Tuning a nanobody against a streptococcal bacteriocin immunity protein

Our target was a bacteriocin immunity protein from Streptococcus: MNKECHSLYRQIQLSYGNAGIRENEELSQMLLTASNQLIRSENVSLVAARLNRQLDLYLASHALKLPQAMLVLKQKLQVEAQNYRVAKVPSVMLTLFGFGKK

The binder was a nanobody, which began as: QVQLVESGGGLVQAGGSLRLSCAASRRTFSIQTMAWFRQAPGKEREFVAKIDLGDGSTTYGDSVKGRFTISRDKGKNTVYLQMDSLKPEDTAVYYCAASFFLYIDPRDESSYYWGQGTQVTVSS

Backbone model:
């Protein structure tokens, strides 16, 4: 894995190491799914944006409560997801797919 | 949750061999990594061996490299630790560990589920 992928993958592992997260079926499944996507794609910003959206939906359905063990991960996802959105300006969007029309 | 059942520990003479086994229970998620750790009295827990169940790659601690071999039953959540050329300093409680993550840094214990441990005693 490249450095950026390793960093996010590591934070996912650390959050998952909390017993409360491991016993939360919804959150634990999100984390395990994201970790597999990260290894397969090595696309850090896409995986971060996807997981960040899933956590936003989780917050909306759980009275805006996120376990404290997830807070560092959530902050990291917001930064990495912002990098994805910056790279997807409309004109870049036409070139970005599967790494754009290059 | 994962439950781990260890077996094969016991007393053995120096220079001898012993084989540990660990069976992991199946849950909703597939186990991706299994490992052995050990802890001697008064010492910190030490990494022994790891196997990534995806590609079968193995990693060993420096103190056991060349003497111990980790292996698995393909298609099962069972791993083995073959311990050869045993020394008194190998005396410890041996713990099986399992994780749902691939490529675990041996020093990162936070994602592992742990067995109860099995005693290995090597007499001189």
């Amino acid at each position: 894995m490249n450095k950026e992928c390793h960093s996010l993958y590591r934070q996912i592992q650390l959050s998952y190491g909390n017993a409360g997260i491991r016993e939360n079926e919804e959150l634990s499944q999100m984390l395990l799914t994201a970790s597999n996507q990260l290894i397969r794609s090595e696309n850090v910003s896409l995986v971060a944006a996807r997981l960040n959206r899933q956590l936003d939906l989780y917050l909306a359905s759980h009275a805006l409560k996120l376990p404290q063990a997830m807070l560092v991960l959530k902050q990291k996802l917001q930064v990495e997801a912002q990098n994805y959105r910056v790279a997807k300006v409309p004109s870049v969007m036409l070139t970005l797919f599967g790494f754009g029309k290059k | 949750q994962v439950q781990l059942v260890e077996s094969g520990g016991g007393l053995v003479q120096a220079g001898g061999s012993l084989r540990l086994s660990c069976a992991a229970s199946r849950r909703t998620f597939s186990i991706q990594t299994m490992a052995w750790f050990r802890q001697a009295p008064g010492k910190e827990r030490e990494f022994v061996a790891k196997i990534d169940l995806g590609d079968g790659s193995t990693t060993y601690g420096d103190s056991v490299k060349g003497r111990f071999t980790i292996s698995r039953d393909k298609g099962k959540n069972t791993v083995y630790l073959q311990m050869d050329s045993l020394k008194p300093e190998d005396t410890a409680v041996y713990y099986c560990a399992a994780s749902f993550f691939l490529y675990i840094d041996p020093r990162d214990e936070s994602s592992y589920y742990w067995g109860q441990g099995t005693q290995v005693t090597v007499s001189s």

The site was mostly helical, running along target Y9, R10, I12, Q13, Y16 and G17, past R22, and on through Q29, L32, S35, N36 and I39. Numbering here is sequential along each chain and follows no antibody scheme. All structures were computed, and every effect came from comparing predicted interfaces, with nothing measured.

At the start, the binder made most of its contacts through CDR3. Its F101 nestled among target Y9, I12, Q13, Y16, L32 and S35, its D108 formed a salt bridge with target R10, and its Y113 hydrogen-bonded to target Y16. Mutations were always made in the binder, on the best design so far, which we'll call the template.

We began with F to I at position 29, I to Q at 104, Y to H at 112 and Y to I at 113. This variant was predicted to be strongly deleterious. In the template, F29 of CDR1 lay against target Q29 and L32, I104 grazed Q13, and both tyrosines contacted R22. The variant could not be placed reliably on the target, and no single mutation could be blamed.

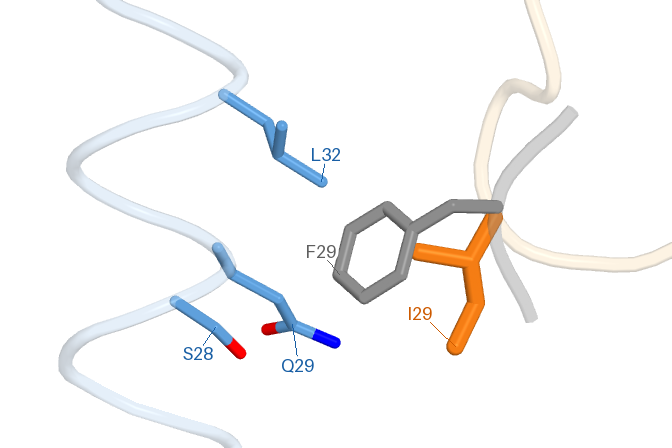
F to I at 29 near target S28, Q29 and L32, with the old side chain in gray, the new in orange and the target in blue. The close-ups each come from a single predicted structure, whose polar contacts are dashed; some don't hold up in repeat predictions, and the text doesn't count them.

Next came L to A at position 102, in CDR3, predicted to be strongly beneficial. Either residue hydrogen-bonded to target Y9 through its backbone, so that contact needed no leucine. Nearby, binder S111 gained a hydrogen bond to target Q13, while S110 lost its backbone bond to R22. Perhaps the smaller side chain let the loop settle more comfortably. This became the template.

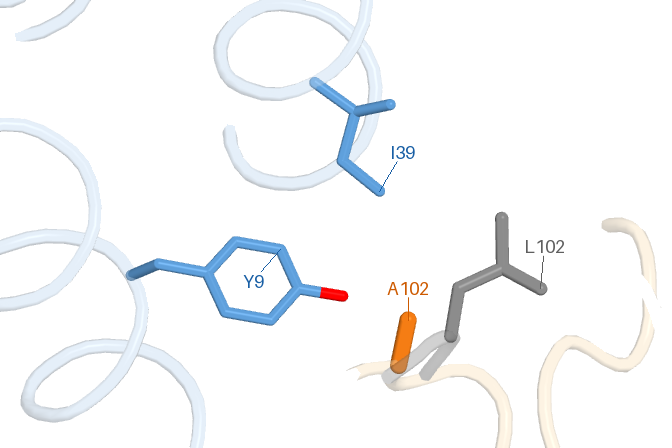
L to A at 102, beside target Y9 and I39.

Combining F to Y at position 101, Y to Q at 103, D to N at 108 and S to F at 111 was predicted to be highly deleterious. No dependable pose remained. The mutations altered the central phenylalanine, removed a ring resting on target M1, H6 and Y9, neutralized the partner of R10, and put bulk where serine had bonded to Q13.

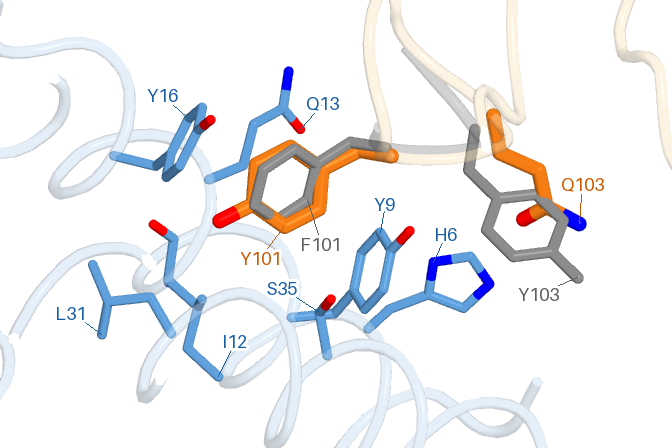
F to Y at 101 and Y to Q at 103, overlaid on the earlier pose near target Y9, I12, Q13 and Y16.

What about F to Y at position 101 alone? It was predicted to be severely deleterious, again leaving the pose uncertain. Tyrosine adds only a hydroxyl, but the pocket around target I12 and L32 may have offered it neither room nor a hydrogen-bonding partner. This mutation could have sufficed to undo the previous variant.

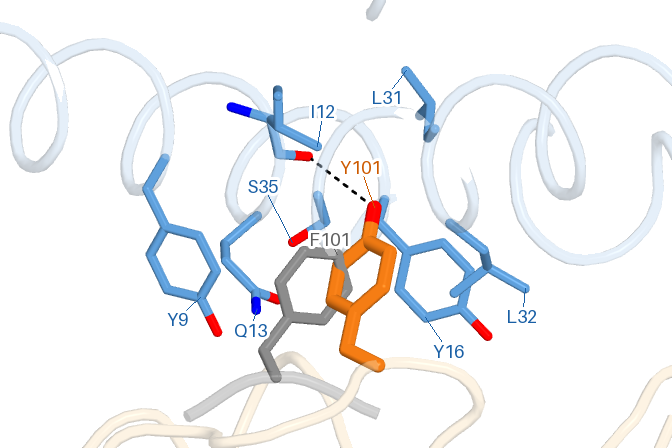
F to Y at 101, among target Y9, I12, Q13, Y16, L32 and S35.

For F to N at position 100, F to H at 101, Y to H at 112 and Y to R at 113, the prediction was strongly deleterious. The binder found no convincing placement. Rings that had covered target Y16 and L32 gave way to more polar groups, which plausibly suited that surface poorly, though their individual effects were not separated.

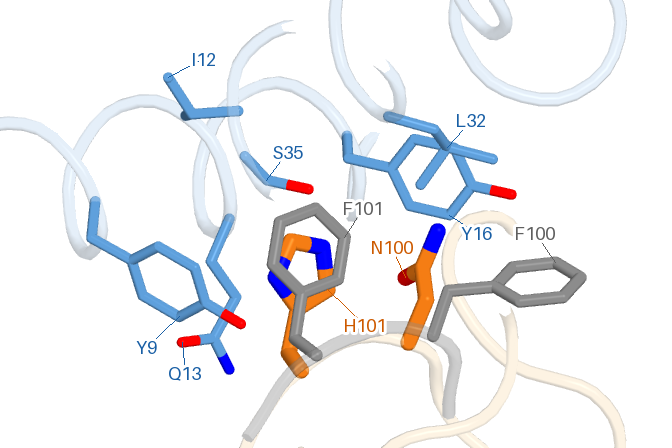
F to H at 101 and F to N at 100, overlaid on the earlier pose near target I12, Y16 and L32.

Another variant carried F to S at position 29, F to W at 100, A to Q at 102 and S to I at 111, and was predicted to be deleterious. Binder W100 added a hydrogen bond to target Y16, Q102 added a backbone bond to Q13, and I111 traded serine's hydrogen bonds for packing against Q13 and Y16. But S29 gave up the contacts with target Q29 and L32. New hydrogen bonds did not guarantee a better design.

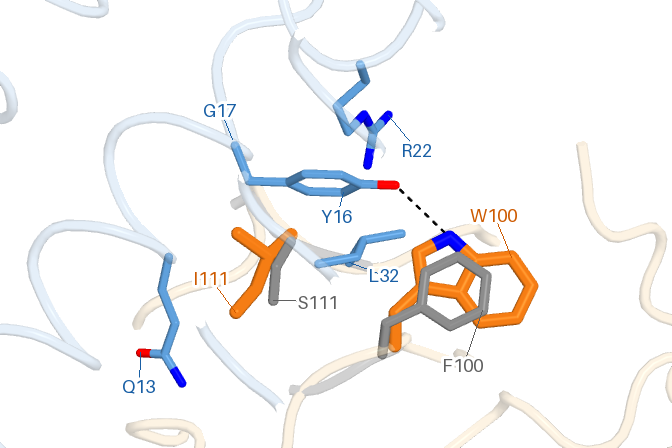
S to I at 111 and F to W at 100, near target Q13, Y16 and L32.

On its own, S to L at position 111 was predicted to be beneficial. Serine had hydrogen-bonded to target Q13 and R22, whereas leucine leaned on Q13 and Y16, probably burying some of their nonpolar surface. Binder A102 gained a backbone bond to Q13 and S110 recovered its bond to R22, although F100 drew away from Y16. The leucine joined A102 in the template.

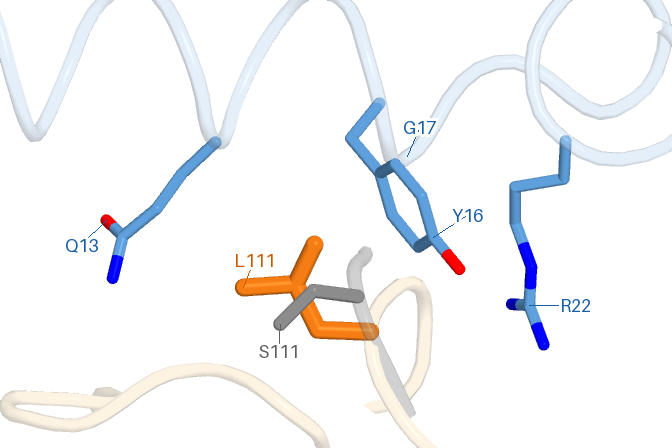
S to L at 111, facing target Q13, Y16, G17 and R22.

At that same position, L to Y at 111 was predicted to be strongly deleterious. The tyrosine held no consistent contact with the target. Binder Y112 now met target Y16 and G17, and binder Q32 met I39, but the salt bridge from D108 to R10 and the packing of Y103 against Y9 disappeared. The larger ring seemed to have rearranged the loop.

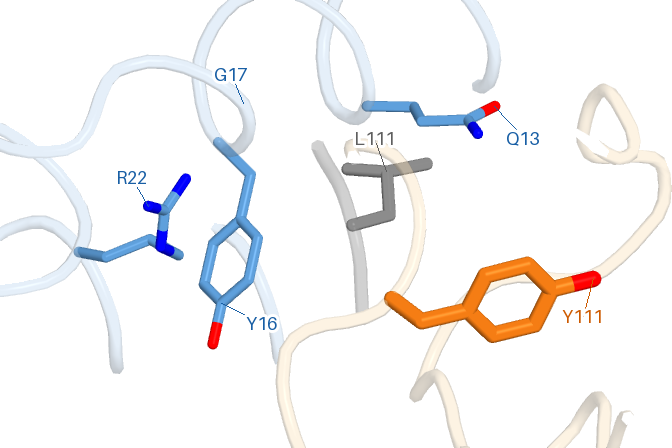
L to Y at 111, near target Q13, Y16, G17 and R22.

Together, S to T at position 57, F to R at 100, I to L at 104 and E to L at 109 were predicted to be highly deleterious. Positions 57 and 109 stayed clear of the target, 104 still grazed Q13, and R100 still reached L32. The visible loss was binder F29 leaving target Q29 and L32. A charge beside that leucine may have been unwelcome, but it was not tested alone.

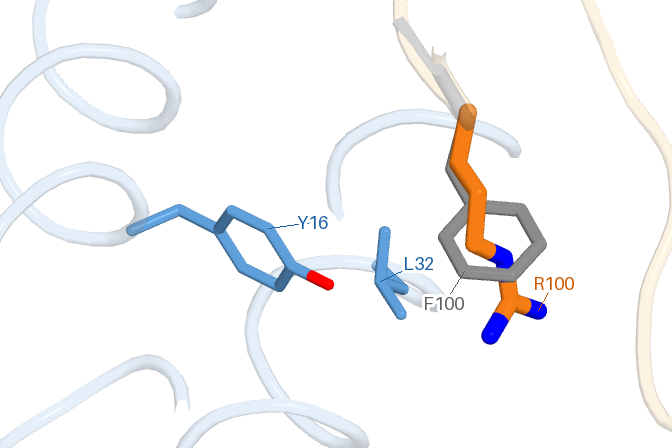
F to R at 100, near target Y16 and L32.

Trimming I to V at position 104 was predicted to be neutral. Both side chains only brushed target Q13, so the missing carbon probably had little to do there. The template kept isoleucine.

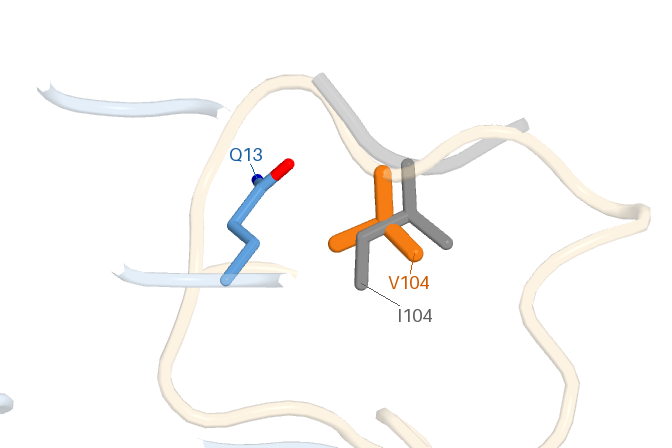
I to V at 104, beside target Q13.

In CDR2, D to N at position 52 was also predicted to be neutral. Neither residue engaged the target. Binder Q32 picked up a hydrogen bond to target N36, and a backbone bond to Q13 moved from A102 to Y103, with no net advantage. The template was unchanged.

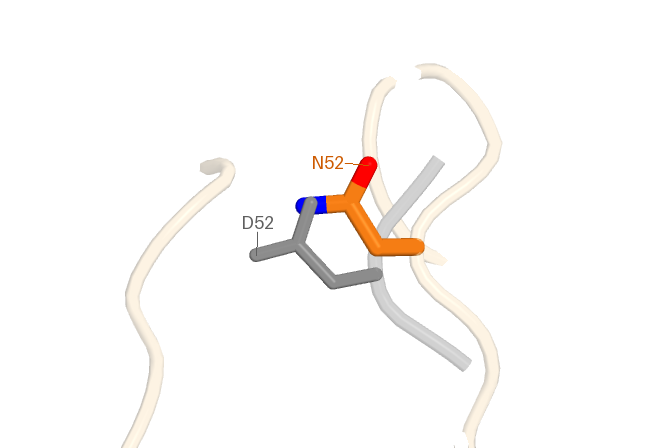
D to N at 52, with no target residue close enough to draw.

Changing F to R at position 29 gave a neutral prediction. Phenylalanine had rested on target Q29 and L32; arginine kept the L32 contact, presumably through its hydrocarbon stem, and hydrogen-bonded to Q29 and T33. The two chemistries appeared to be an even trade, and phenylalanine stayed.

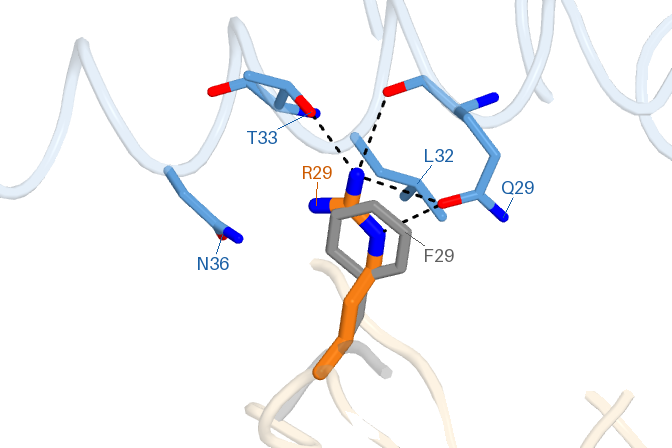
F to R at 29, near target Q29, L32, T33 and N36.

Also in CDR1, Q to D at position 32 was predicted to be deleterious. Glutamine had lightly touched target N36, and aspartate lightly touched Y9 instead. Such faint contacts did not explain the result, though an unpaired charge near the interface may have carried a cost.

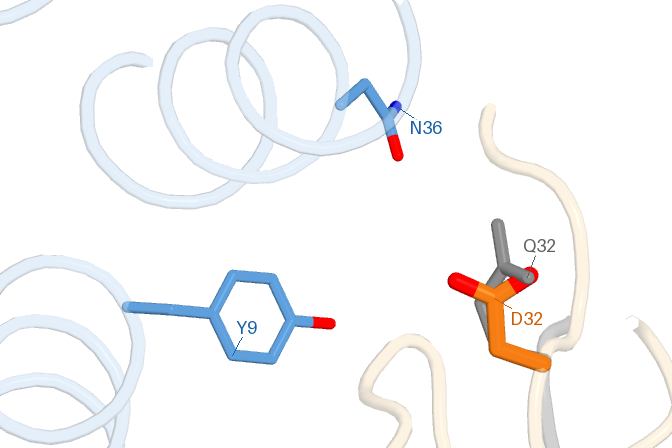
Q to D at 32, near target Y9 and N36.

We then had F to L at position 29, A to F at 102, L to I at 111 and Y to M at 113, a set predicted to be strongly deleterious. Binder F102 reached target I39 and I111 kept leucine's partners. However, L29 only skimmed target Q29 and L32, M113 lost tyrosine's hold on Y16 and R22, and Y112 lost its backbone bond to R22. Loosening both flanks of the interface was a plausible cause.

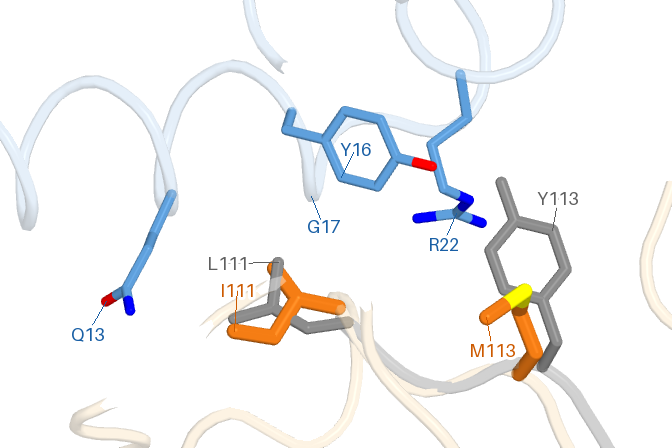
L to I at 111 and Y to M at 113, near target Q13, Y16 and R22.

The prediction for L to P at position 111 was severely deleterious. Proline still met target Q13 but no longer Y16, which binder F100 contacted instead. Its shorter reach and constrained backbone may both have suited this part of the loop badly.

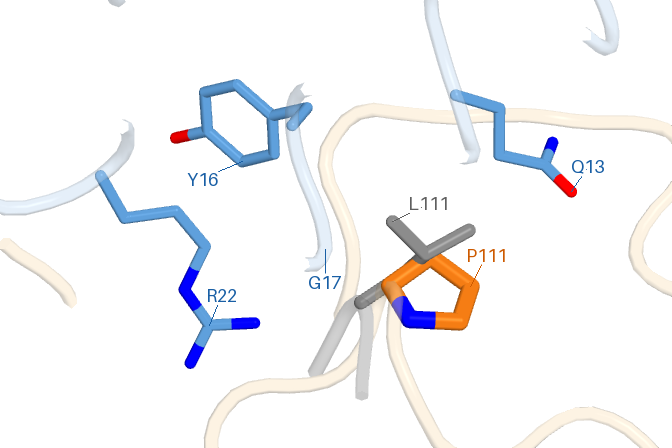
L to P at 111, near target Q13, Y16, G17 and R22.

A variant with F to T at position 100, Y to H at 103, L to F at 111 and Y to F at 112 was predicted to be highly deleterious. It yielded no trustworthy pose. These positions had contacted target L32, Y9, Y16 and R22, respectively. The result fitted the earlier trouble with aromatic rings at 111, without isolating it.

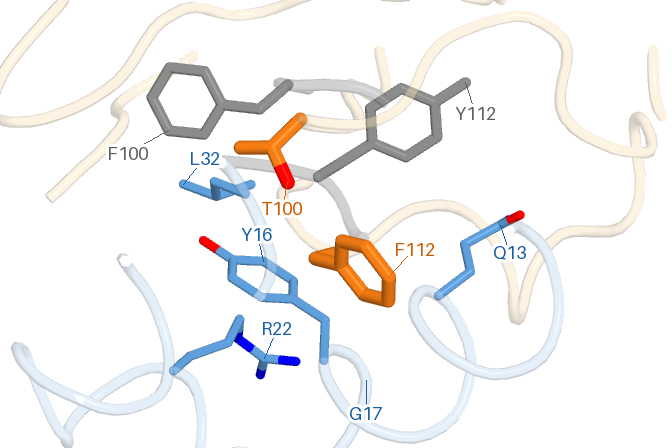
Y to F at 112 and F to T at 100, near target Y16, R22 and L32.

Next, Y to E at position 112 was predicted to be strongly deleterious. You might have expected glutamate to pair with target R22, yet the binder lost any well-defined placement. Tyrosine had bonded to R22 through its backbone, so the contacts offered little explanation. Its ring may have supported the shape of CDR3.

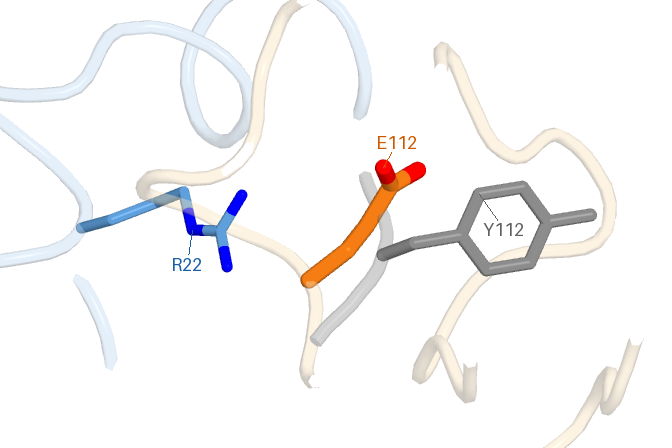
Y to E at 112, overlaid on the earlier pose beside target R22.

Combining S to D at position 30, D to N at 52, F to H at 100 and I to V at 104 was predicted to be beneficial. Positions 30 and 52 stayed off the target, V104 grazed Q13, and H100 kept the contact with L32. Binder Q32 bonded to target N36, and the Y103 backbone bonded to Y9 and Q13, while A102 released Q13. Since N52 and V104 had each been neutral alone, the gain may have come from D30, H100 or the combination. All four were kept.

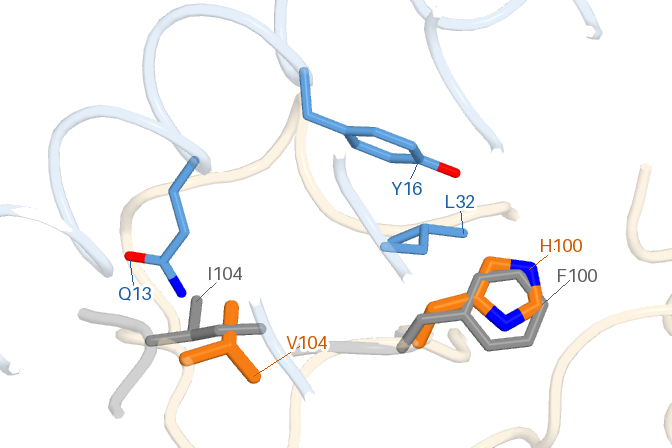
F to H at 100 and I to V at 104, near target Q13, Y16 and L32.

That variant was the best overall, carrying D30, N52, H100, A102, V104 and L111. Its interface was confidently modelled and predicted to be far better than the starting one.

Its sequence was: QVQLVESGGGLVQAGGSLRLSCAASRRTFDIQTMAWFRQAPGKEREFVAKINLGDGSTTYGDSVKGRFTISRDKGKNTVYLQMDSLKPEDTAVYYCAASHFAYVDPRDESLYYWGQGTQVTVSS

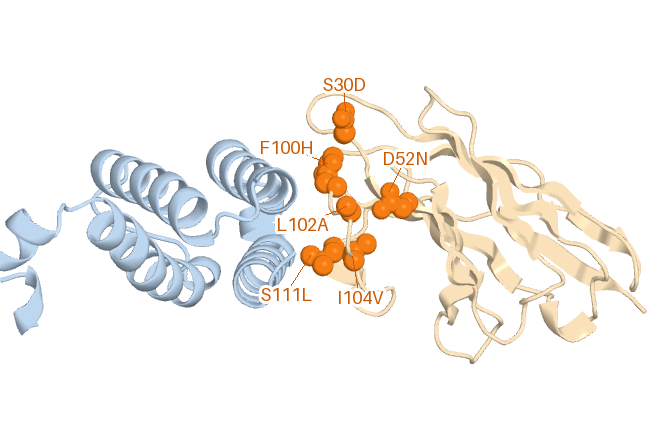
The final complex, with the target in pale blue, the binder in pale orange and the mutated side chains as orange spheres.

So what did this target want? The predictions favored phenylalanine at binder position 101, in the pocket lined by target Y9, I12, Y16 and L32, a small alanine at 102, and leucine at 111 against target Q13. Around that core, the best design retained Y103 on target Y9, D108 opposite R10 and Y113 bonded to Y16, although those were never mutated singly. Target L32 accepted phenylalanine or arginine from position 29 and, in the final combination, histidine from 100. The predictions argued against adding a hydroxyl at 101, placing tyrosine or proline at 111, and introducing aspartate at 32 or glutamate at 112.